# Side-chain changes in a minibinder for a Hint domain

The target was a Hedgehog/Intein (Hint) domain-containing protein from Roseobacteraceae.

Target sequence: MAQFDFNDGGVVSNAASVLFNDTGVNFTISTVGNPGANQISYSPTIAPDGSFTLSDFGTLGAFTFDVAGTEPNQFFQGNGLQLEVGTVYSGNWNVTFVSVNGDNATNNITITNVTSNQTIDLGGTAKVFSEIRFTATTQGGLAIDSLNATLLCFLEGTMIATPNGAKAVEDLRAGDVVLTASGGTTTVEWLGEQPVATATTNPAKVNPIRIRAGALGDNIPARDLLVSPDHAIGIDGYLVNASALINGSTVSREGQMPGAGFTYFHVETGTHELLLAEGCPAETYVDFIGRDGFVNGAERTEAPAIAEMAAPRISAARHLPPQIRARLDDRAEALGLNTRAA

Starting binder sequence: SKKIPLTPEQLAELLNIAKLIFFRLLEFQDEFGVDKNDPDAKKLIEMFKSLDDVYEPMKNSGEASDDQLKEFTKKAEDFYKEIDKLSEKRR

A model of the two together, with the target as the first chain:
């Protein structure tokens, strides 16, 4: 998971388009329509609630927010996407998550008349968005405080099952064949590399979830598995985000990452599948944000739309089926790691 | 009381005043490192919203009464008076 709190670096600008960096990711905010009336300001010095601020004191239009770069197909995965509205200084503002499947009311998600301090949480939606659009329906100013975005990544050193034995995720290359949880195979289409600077990131948002060996079943995973928080694990026909499995014992957010940083790897395959990471069924997915945060992002070619798995997604612990929670508890007890008070 | 059509120049002037006040508010927050939770910033944000509430009907209709124009002017003056006071106190 990547958090963009808009407190890093900075340009305060009164312009129709602004390129800015936050947490190693470049973003563009642009006006749509008459740029002379619409203005964008970015102020990293407003602590702790840094923001970019949009103002429309002219011809009402829209502002587009997308991942900046030379690549036109950067987008936002809806799973784990959260937008924190800051101050609504004035005006009525709508926020639209514009679908890659077509910009229309059926495909888009629109939150009308957002309020100060509102968290817009798209939860576990499978939808994918090309941009976030801010529309002033009356003139005014709006601050946006943060964006949390999901990256489906494995920690370096994670072993991925192949027909020829397990291979470290960082050693995968396009064209490699990997095993799927269904008993078949798929081909690696692209391997994304995402270094994380521990000193400049929020550990609560970026540190991996550790799933201890045996936490999910006998020898599942076979070794401790470390994945990004919103990476889904296949359990009993569900796609369960790793963060939803946290129980404070056998599944926890890792608190100690190397001070020099660590590296996440994103595995894209030709199909939306469960591959075997440390023997544990783990999601592959093609849609991601922060392409510039991958050191090899320019290598990625355009891929056709990938049909998503039909399995239901669980993105929050409160939605975890009781039988899965009971299994986690039974495994924690069997491993001697149960922290529940007597 | 009686609403009279605003000229394009008058509408532009009202918009420019609102815009300048909005940017002055952002400059205050930036200069003093304060967010929406700061009591002074919160007061200024509410004063700006109050000014905008007078402006928006005039902009949408293209007309204004003398009372609306006087109220807008007073709210703009009150904003500048308050933000100058709060800025001086913090410096």
């Amino acid at each position: 998971m990547a958090q963009f709190d808009f407190n890093d670096g900075g340009v305060v600008s009164n312009a129709a388009s602004v390129l800015f960096n936050d947490t190693g990711v470049n973003f563009t905010i642009s006006t749509v329509g008459n740029p002379g009336a619409n203005q964008i300001s970015y102020s990293p010095t407003i602590a702790p609630d840094g923001s970019f601020t949009l103002s429309d004191f002219g011809t009402l239009g829209a502002f587009t927010f997308d991942v900046a770069g030379t690549e036109p197909n950067q987008f936002f995965q809806g799973n784990g996407l959260q937008l924190e509205v800051g101050t609504v200084y004035s005006g009525n503002w709508n926020v639209t998550f514009v679908s890659v499947n077509g910009d229309n009311a059926t495909n888009n998600i629109t939150i009308t008349n957002v309020t100060s301090n509102q968290t817009i949480d798209l939860g576990g939606t499978a939808k994918v968005f090309s941009e976030i659009r801010f529309t002033a329906t009356t003139q005014g100013g709006l601050a946006i405080d943060s964006l949390n975005a999901t990256l489906l990544c494995f920690l370096e050193g994670t072993m991925i099952a192949t027909p020829n034995g397990a291979k470290a995720v960082e050693d995968l290359r396009a064209g490699d064949v990997v095993l799927t949880a269904s008993g078949g195979t798929t081909t690696v289409e692209w391997l994304g590399e995402q270094p994380v600077a521990t000193a400049t990131t929020n550990p609560a948002k970026v540190n991996p979830i550790r799933i201890r060996a045996g936490a999910l079943g006998d020898n599942i995973p076979a070794r401790d598995l470390l994945v990004s928080p919103d990476h889904a694990i296949g359990i009993d026909g569900y796609l369960v985000n790793a963060s939803a499995l946290i129980n404070g014992s056998t599944v926890s957010r890792e608190g100690q990452m190397p001070g020099a940083g660590f590296t996440y790897f994103h595995v894209e395959t030709g199909t939306h599948e469960l591959l075997l990471a440390e023997g544990c069924p783990a999601e592959t997915y093609v849609d991601f944000i922060g392409r510039d945060g991958f050191v090899n992002g320019a290598e990625r070619t355009e891929a056709p739309a990938i049909a998503e798995m039909a399995a239901p997604r669980i993105s929050a612990a409160r939605h975890l089926p009781p039988q899965i929670r009971a299994r986690l508890d039974d495994r924690a007890e069997a491993l001697g790691l149960n922290t529940r008070a007597a | 009381s009686k609403k009279i059509p605003l000229t394009p120049e008058q509408l532009a002037e009202l918009l420019n005043i609102a815009k300048l006040i909005f940017f002055r508010l952002l400059e205050f927050q930036d200069e003093f490192g304060v967010d929406k939770n700061d009591p002074d910033a919160k007061k200024l944000i509410e004063m700006f919203k109050s000014l905008d509430d007078v402006y928006e009907p005039m902009k949408n209709s293209g007309e204004a009464s003398d009372d609306q124009l006087k109220e807008f002017t007073k709210k703009a003056e009150d904003f500048y008076k308050e933000i100058d006071k709060l800025s001086e106190k913090r410096r």

All structures and binding outcomes described here were computed, and none was measured.

## Helix 1 and the face around target F57 and Y89

The first variant, F22→M, was expected to reduce affinity. The binder's F22 had rested against target T53, S55, F57, Y89 and G141, and with methionine no reliable binding arrangement emerged. A flexible chain probably could not replace a broad ring spanning two target aromatics.

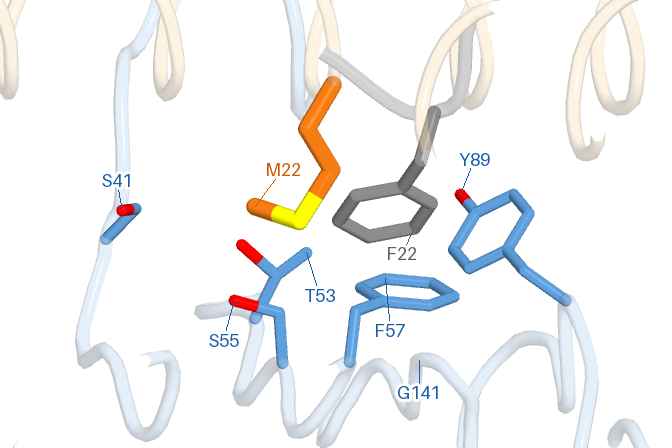
F22→M near target S55, F57 and Y89, with the old side chain gray, the new one orange and target residues blue. Here and below, any dashes link polar atoms that lie close in one sampled model; the description keeps to bonds found in a majority of the models.

Combining L15→Q, L26→Y, I45→F and K59→Q also lowered the expected affinity. Binder L15 had contacted target F57, L26 had met T53 and Y89, and I45 had met T87 and Y89, while K59 only grazed Q139. The variant could not be placed with confidence, and no single mutation could be blamed.

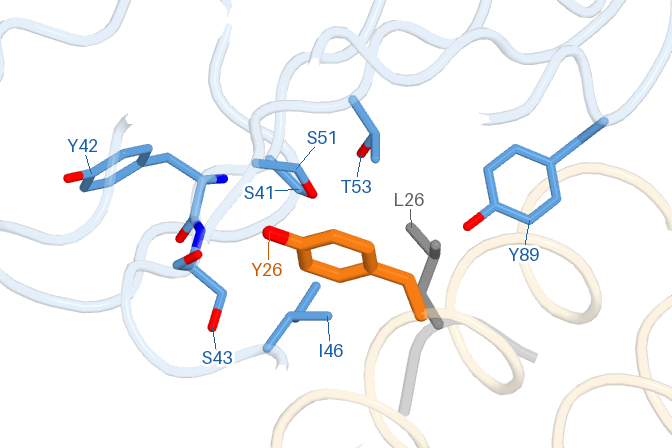
L26→Y with target S41, S43, I46, T53 and Y89.

## The two ends of the interface

K59→Y, in helix 2, was expected to enhance affinity greatly, and became the working design. Where lysine had hardly reached target Q139, tyrosine lay against G58; glycine leaves the backbone exposed, which may suit a flat ring. Binder Y55 also gained a hydrogen bond to the target's F57 backbone, and binder D52 one to S90, although binder F48 and K49 stopped packing against Y89.

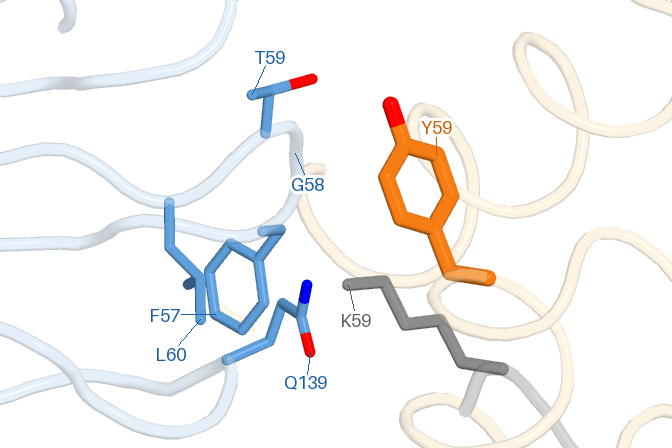
K59→Y beside target F57, G58, T59 and Q139.

A large drop in affinity was predicted for L15→E with K36→T. Glutamate only brushed the target F57 that leucine had covered. In the binder's loop, threonine kept a contact with target T87 but lost lysine's hydrogen bond to N117 and salt bridge to D145. Either a charge beside an aromatic ring or the loop's shorter reach could have been responsible.

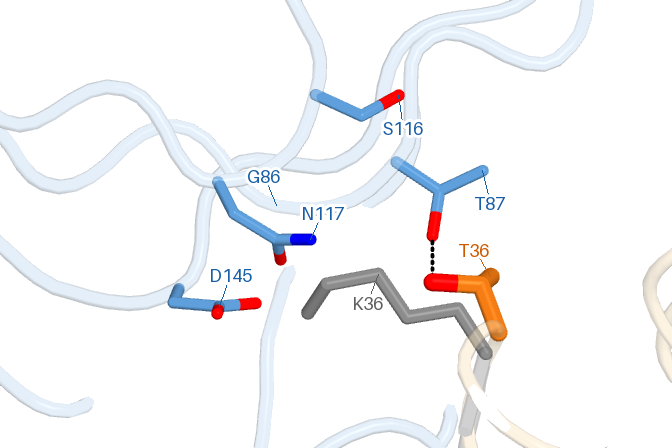
K36→T with target G86, T87, N117 and D145.

## The central contacts and their margins

L25→M was expected to weaken binding. Both side chains touched target Y89, while binder I45 lost target T87 and binder K49 regained Y89. These small shifts did not clearly explain the result, though branched leucine may fit the ring better.

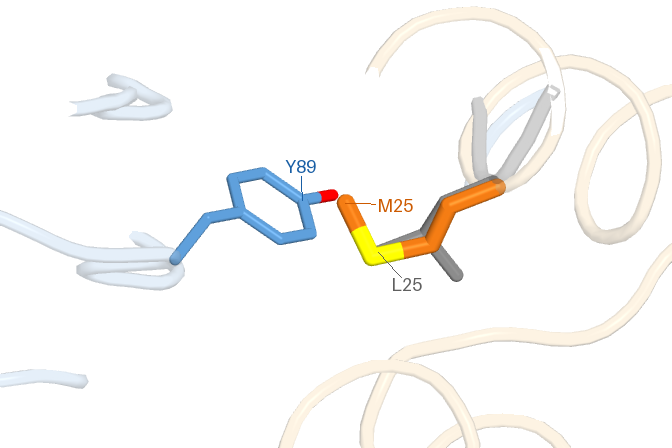
L25→M next to target Y89.

Together, K19→E, L26→A, K36→E and K49→R were expected to reduce affinity sharply, and gave no dependable model of the complex. Binder K19 had lain against target F57, and K49 had only skimmed Y89 and S90. Alanine removed most of the side chain that had met target T53 and Y89, and glutamate reversed the charge that had paired with target D145. Both were plausible liabilities, but neither was tested alone.

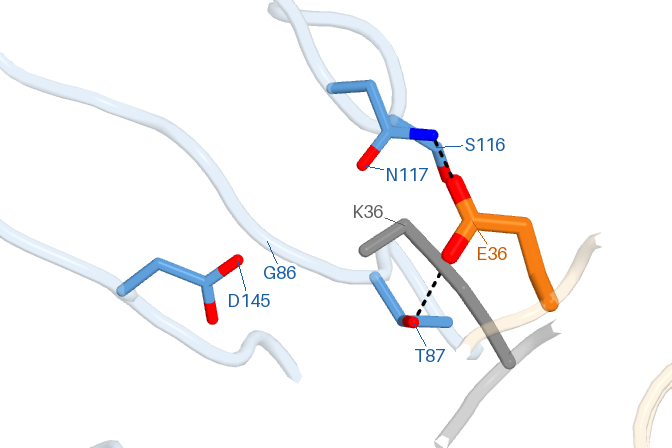
K36→E with target T87, N117 and D145.

The pair F23→N and E56→S enhanced the expected affinity and was carried forward. Binder F23 had merely leaned on target N14, whereas asparagine hydrogen-bonded to it, a reasonable match of amide to amide. Serine kept glutamate's contact with target Q139, and binder A18 came into contact with F57. The gain could be credited only to the pair.

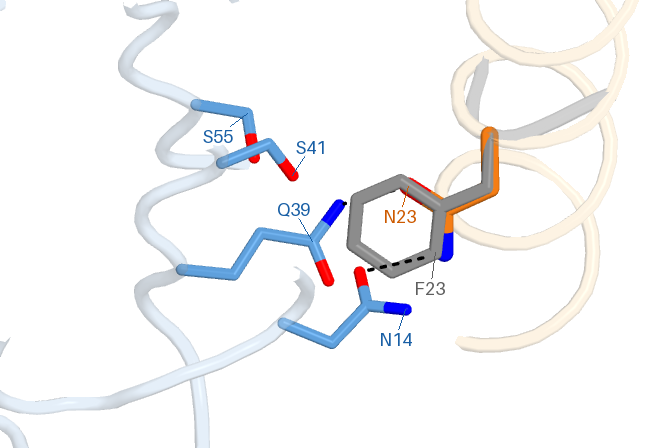
F23→N among target N14, Q39, S41 and S55.

## Helix 2 and the polar contacts

With Y55→G, affinity was expected to fall. The binder's tyrosine had packed against target F57 and Q139 and hydrogen-bonded to the F57 backbone; glycine made no lasting contact. Binder Y59 also left target G58, and binder D52 lost its bond to S90, suggesting that Y55 helped seat this stretch of helix.

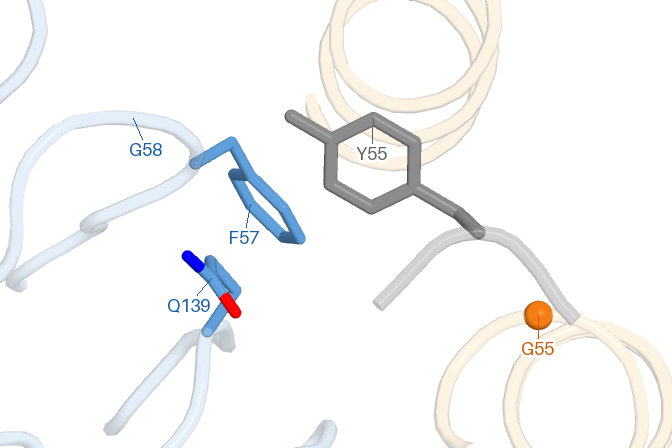
Y55→G with target F57, G58 and Q139.

K36→Y, I45→M, S56→T and Y59→R together were expected to reduce affinity substantially. The new tyrosine bonded to target T87 in place of N117, methionine retained T87 and Y89, and threonine scarcely reached Q139. Arginine kept target G58 and added a hydrogen bond to target T59, but binder D52 lost its bond to S90. The new hydrogen bonds apparently did not make up for what was lost.

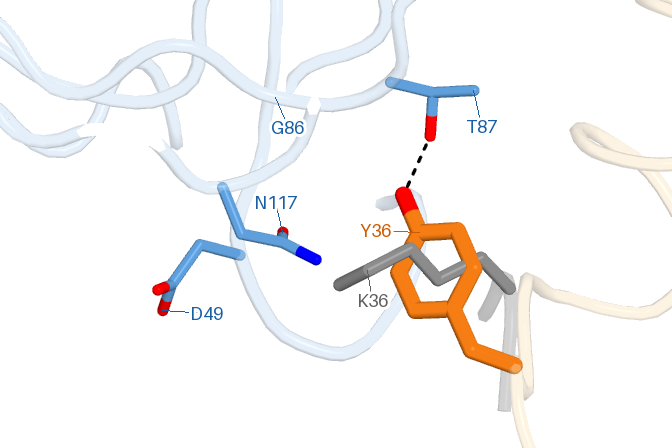
K36→Y near target G86, T87 and N117.

Weaker binding was predicted for D30→N with Y55→M. Binder D30 had hydrogen-bonded to target S43 and T45; asparagine kept only the S43 bond and touched V11. Methionine held none of tyrosine's contacts with target F57 and Q139. That echoed the glycine result, although the asparagine may have contributed.

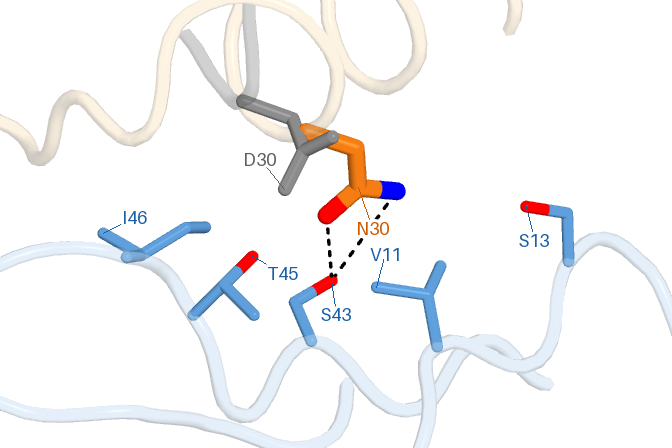
D30→N with target V11, S43 and T45.

I45→V with N60→L left the expected affinity essentially unchanged, so the working design stayed as it was. Valine still covered target T87 and Y89, and leucine exchanged asparagine's hydrogen bond to target Q139 for simple packing. Unless their effects cancelled, neither the larger isoleucine nor that bond mattered much.

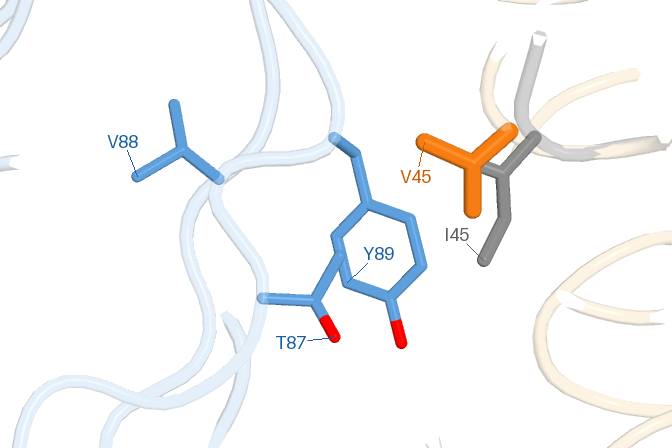
I45→V against target T87, V88 and Y89.

On its own, I45→M made no appreciable difference to predicted affinity and was not kept. Methionine met target T87 and Y89 just as isoleucine had. This tolerance suggested that the earlier loss involving I45→M owed more to the accompanying mutations.

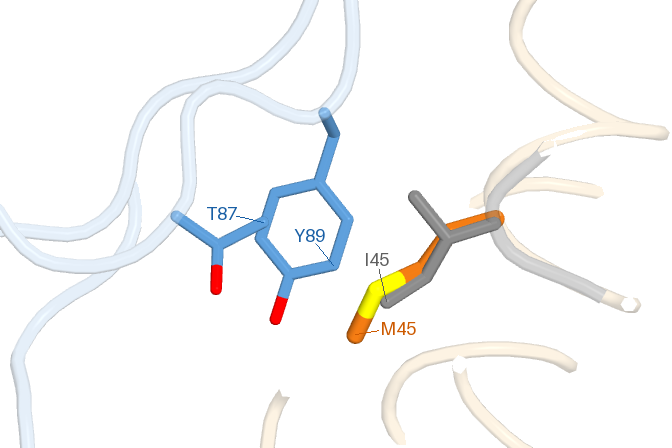
I45→M against target T87 and Y89.

## Helix 1 and the loop that follows it

A18→V, L26→F, K36→Q and N37→H were together expected to enhance affinity, and all entered the working design. Valine kept alanine's contact with target F57. Phenylalanine left leucine's partners, target T53 and Y89, and spread across V11, S41, Y42, S43 and I46. Glutamine preserved the hydrogen bond to target N117 and added one to T87, while histidine, replacing a residue with no stable contact, just brushed N117.

The ring's wider footprint and the amide's extra bond were plausible contributors, but neither was isolated. Tyrosine at binder position 26 had appeared in a weaker combination, so a ring alone was no guarantee.

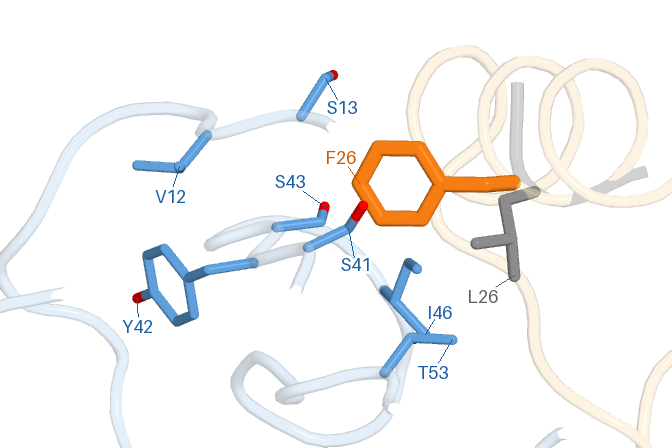
L26→F with target S41, Y42, S43, I46 and T53.

D30→N, D35→W, Y55→F and Y59→G brought a steep fall in expected affinity. Asparagine this time kept all of aspartate's contacts. Tryptophan retained target A47, added P48 and removed a negative charge near D145. In helix 2, however, phenylalanine lacked the hydroxyl to bond to the target's F57 backbone and only grazed Q139, and glycine lost target G58. Given the earlier single mutations, losing the two tyrosines seemed the likeliest cause.

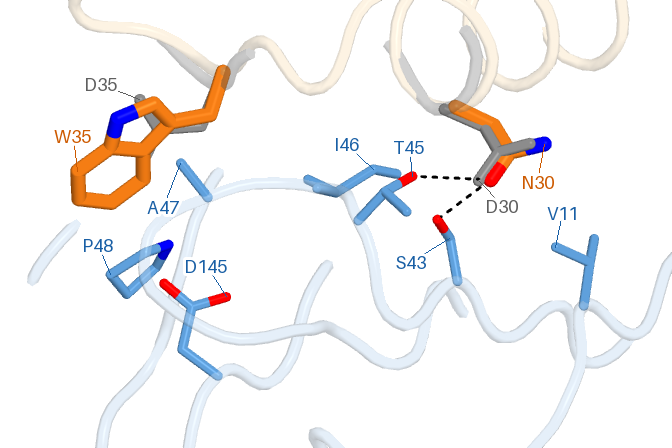
D30→N and D35→W with target S43, T45, A47, P48 and D145.

## What the target asks of a binder

The best design carried A18→V, F23→N, L26→F, K36→Q, N37→H, E56→S and K59→Y. It was expected to bind far more tightly than the starting design, and its interface was modelled with confidence.

Best binder sequence: SKKIPLTPEQLAELLNIVKLIFNRLFEFQDEFGVDQHDPDAKKLIEMFKSLDDVYSPMYNSGEASDDQLKEFTKKAEDFYKEIDKLSEKRR

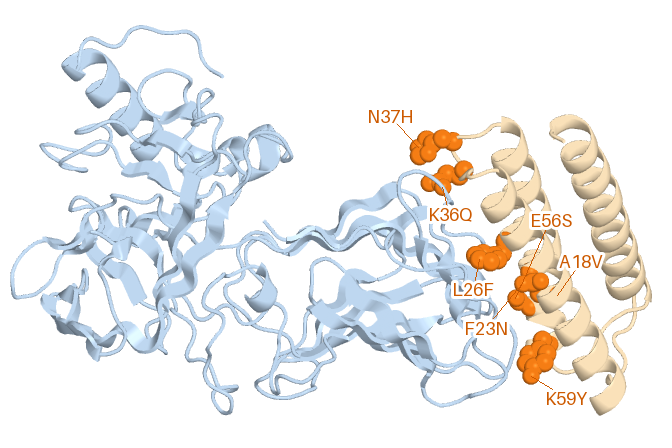
The whole final complex, with the target pale blue, the binder pale orange and side chains that differ from the start as orange spheres.

The predictions favored a hydrophobic center covering target F57 and Y89, with phenylalanine at binder position 22 and leucine at 25, supported by L15 and V18. They also favored tyrosines at binder positions 55 and 59, the first bonding to the target's F57 backbone and the second lying on G58. Single mutations backed the choices at 22, 25, 55 and 59. Binder position 45 accepted isoleucine, methionine or valine against target T87 and Y89.

Evidence from combinations favored phenylalanine at binder position 26, asparagine at 23 to pair with target N14, and a long hydrogen-bond donor at 36, glutamine or lysine, reaching target N117. Binder D30 and D52 supplied further hydrogen bonds, to target S43 and T45 and to S90 respectively.

The predictions argued against methionine at binder positions 22 and 25 and against giving up either helix 2 tyrosine. Less certainly, they disfavored acidic residues at 15, 19 or 36, alanine or tyrosine at 26, and replacements at 36 that lost hold of target N117.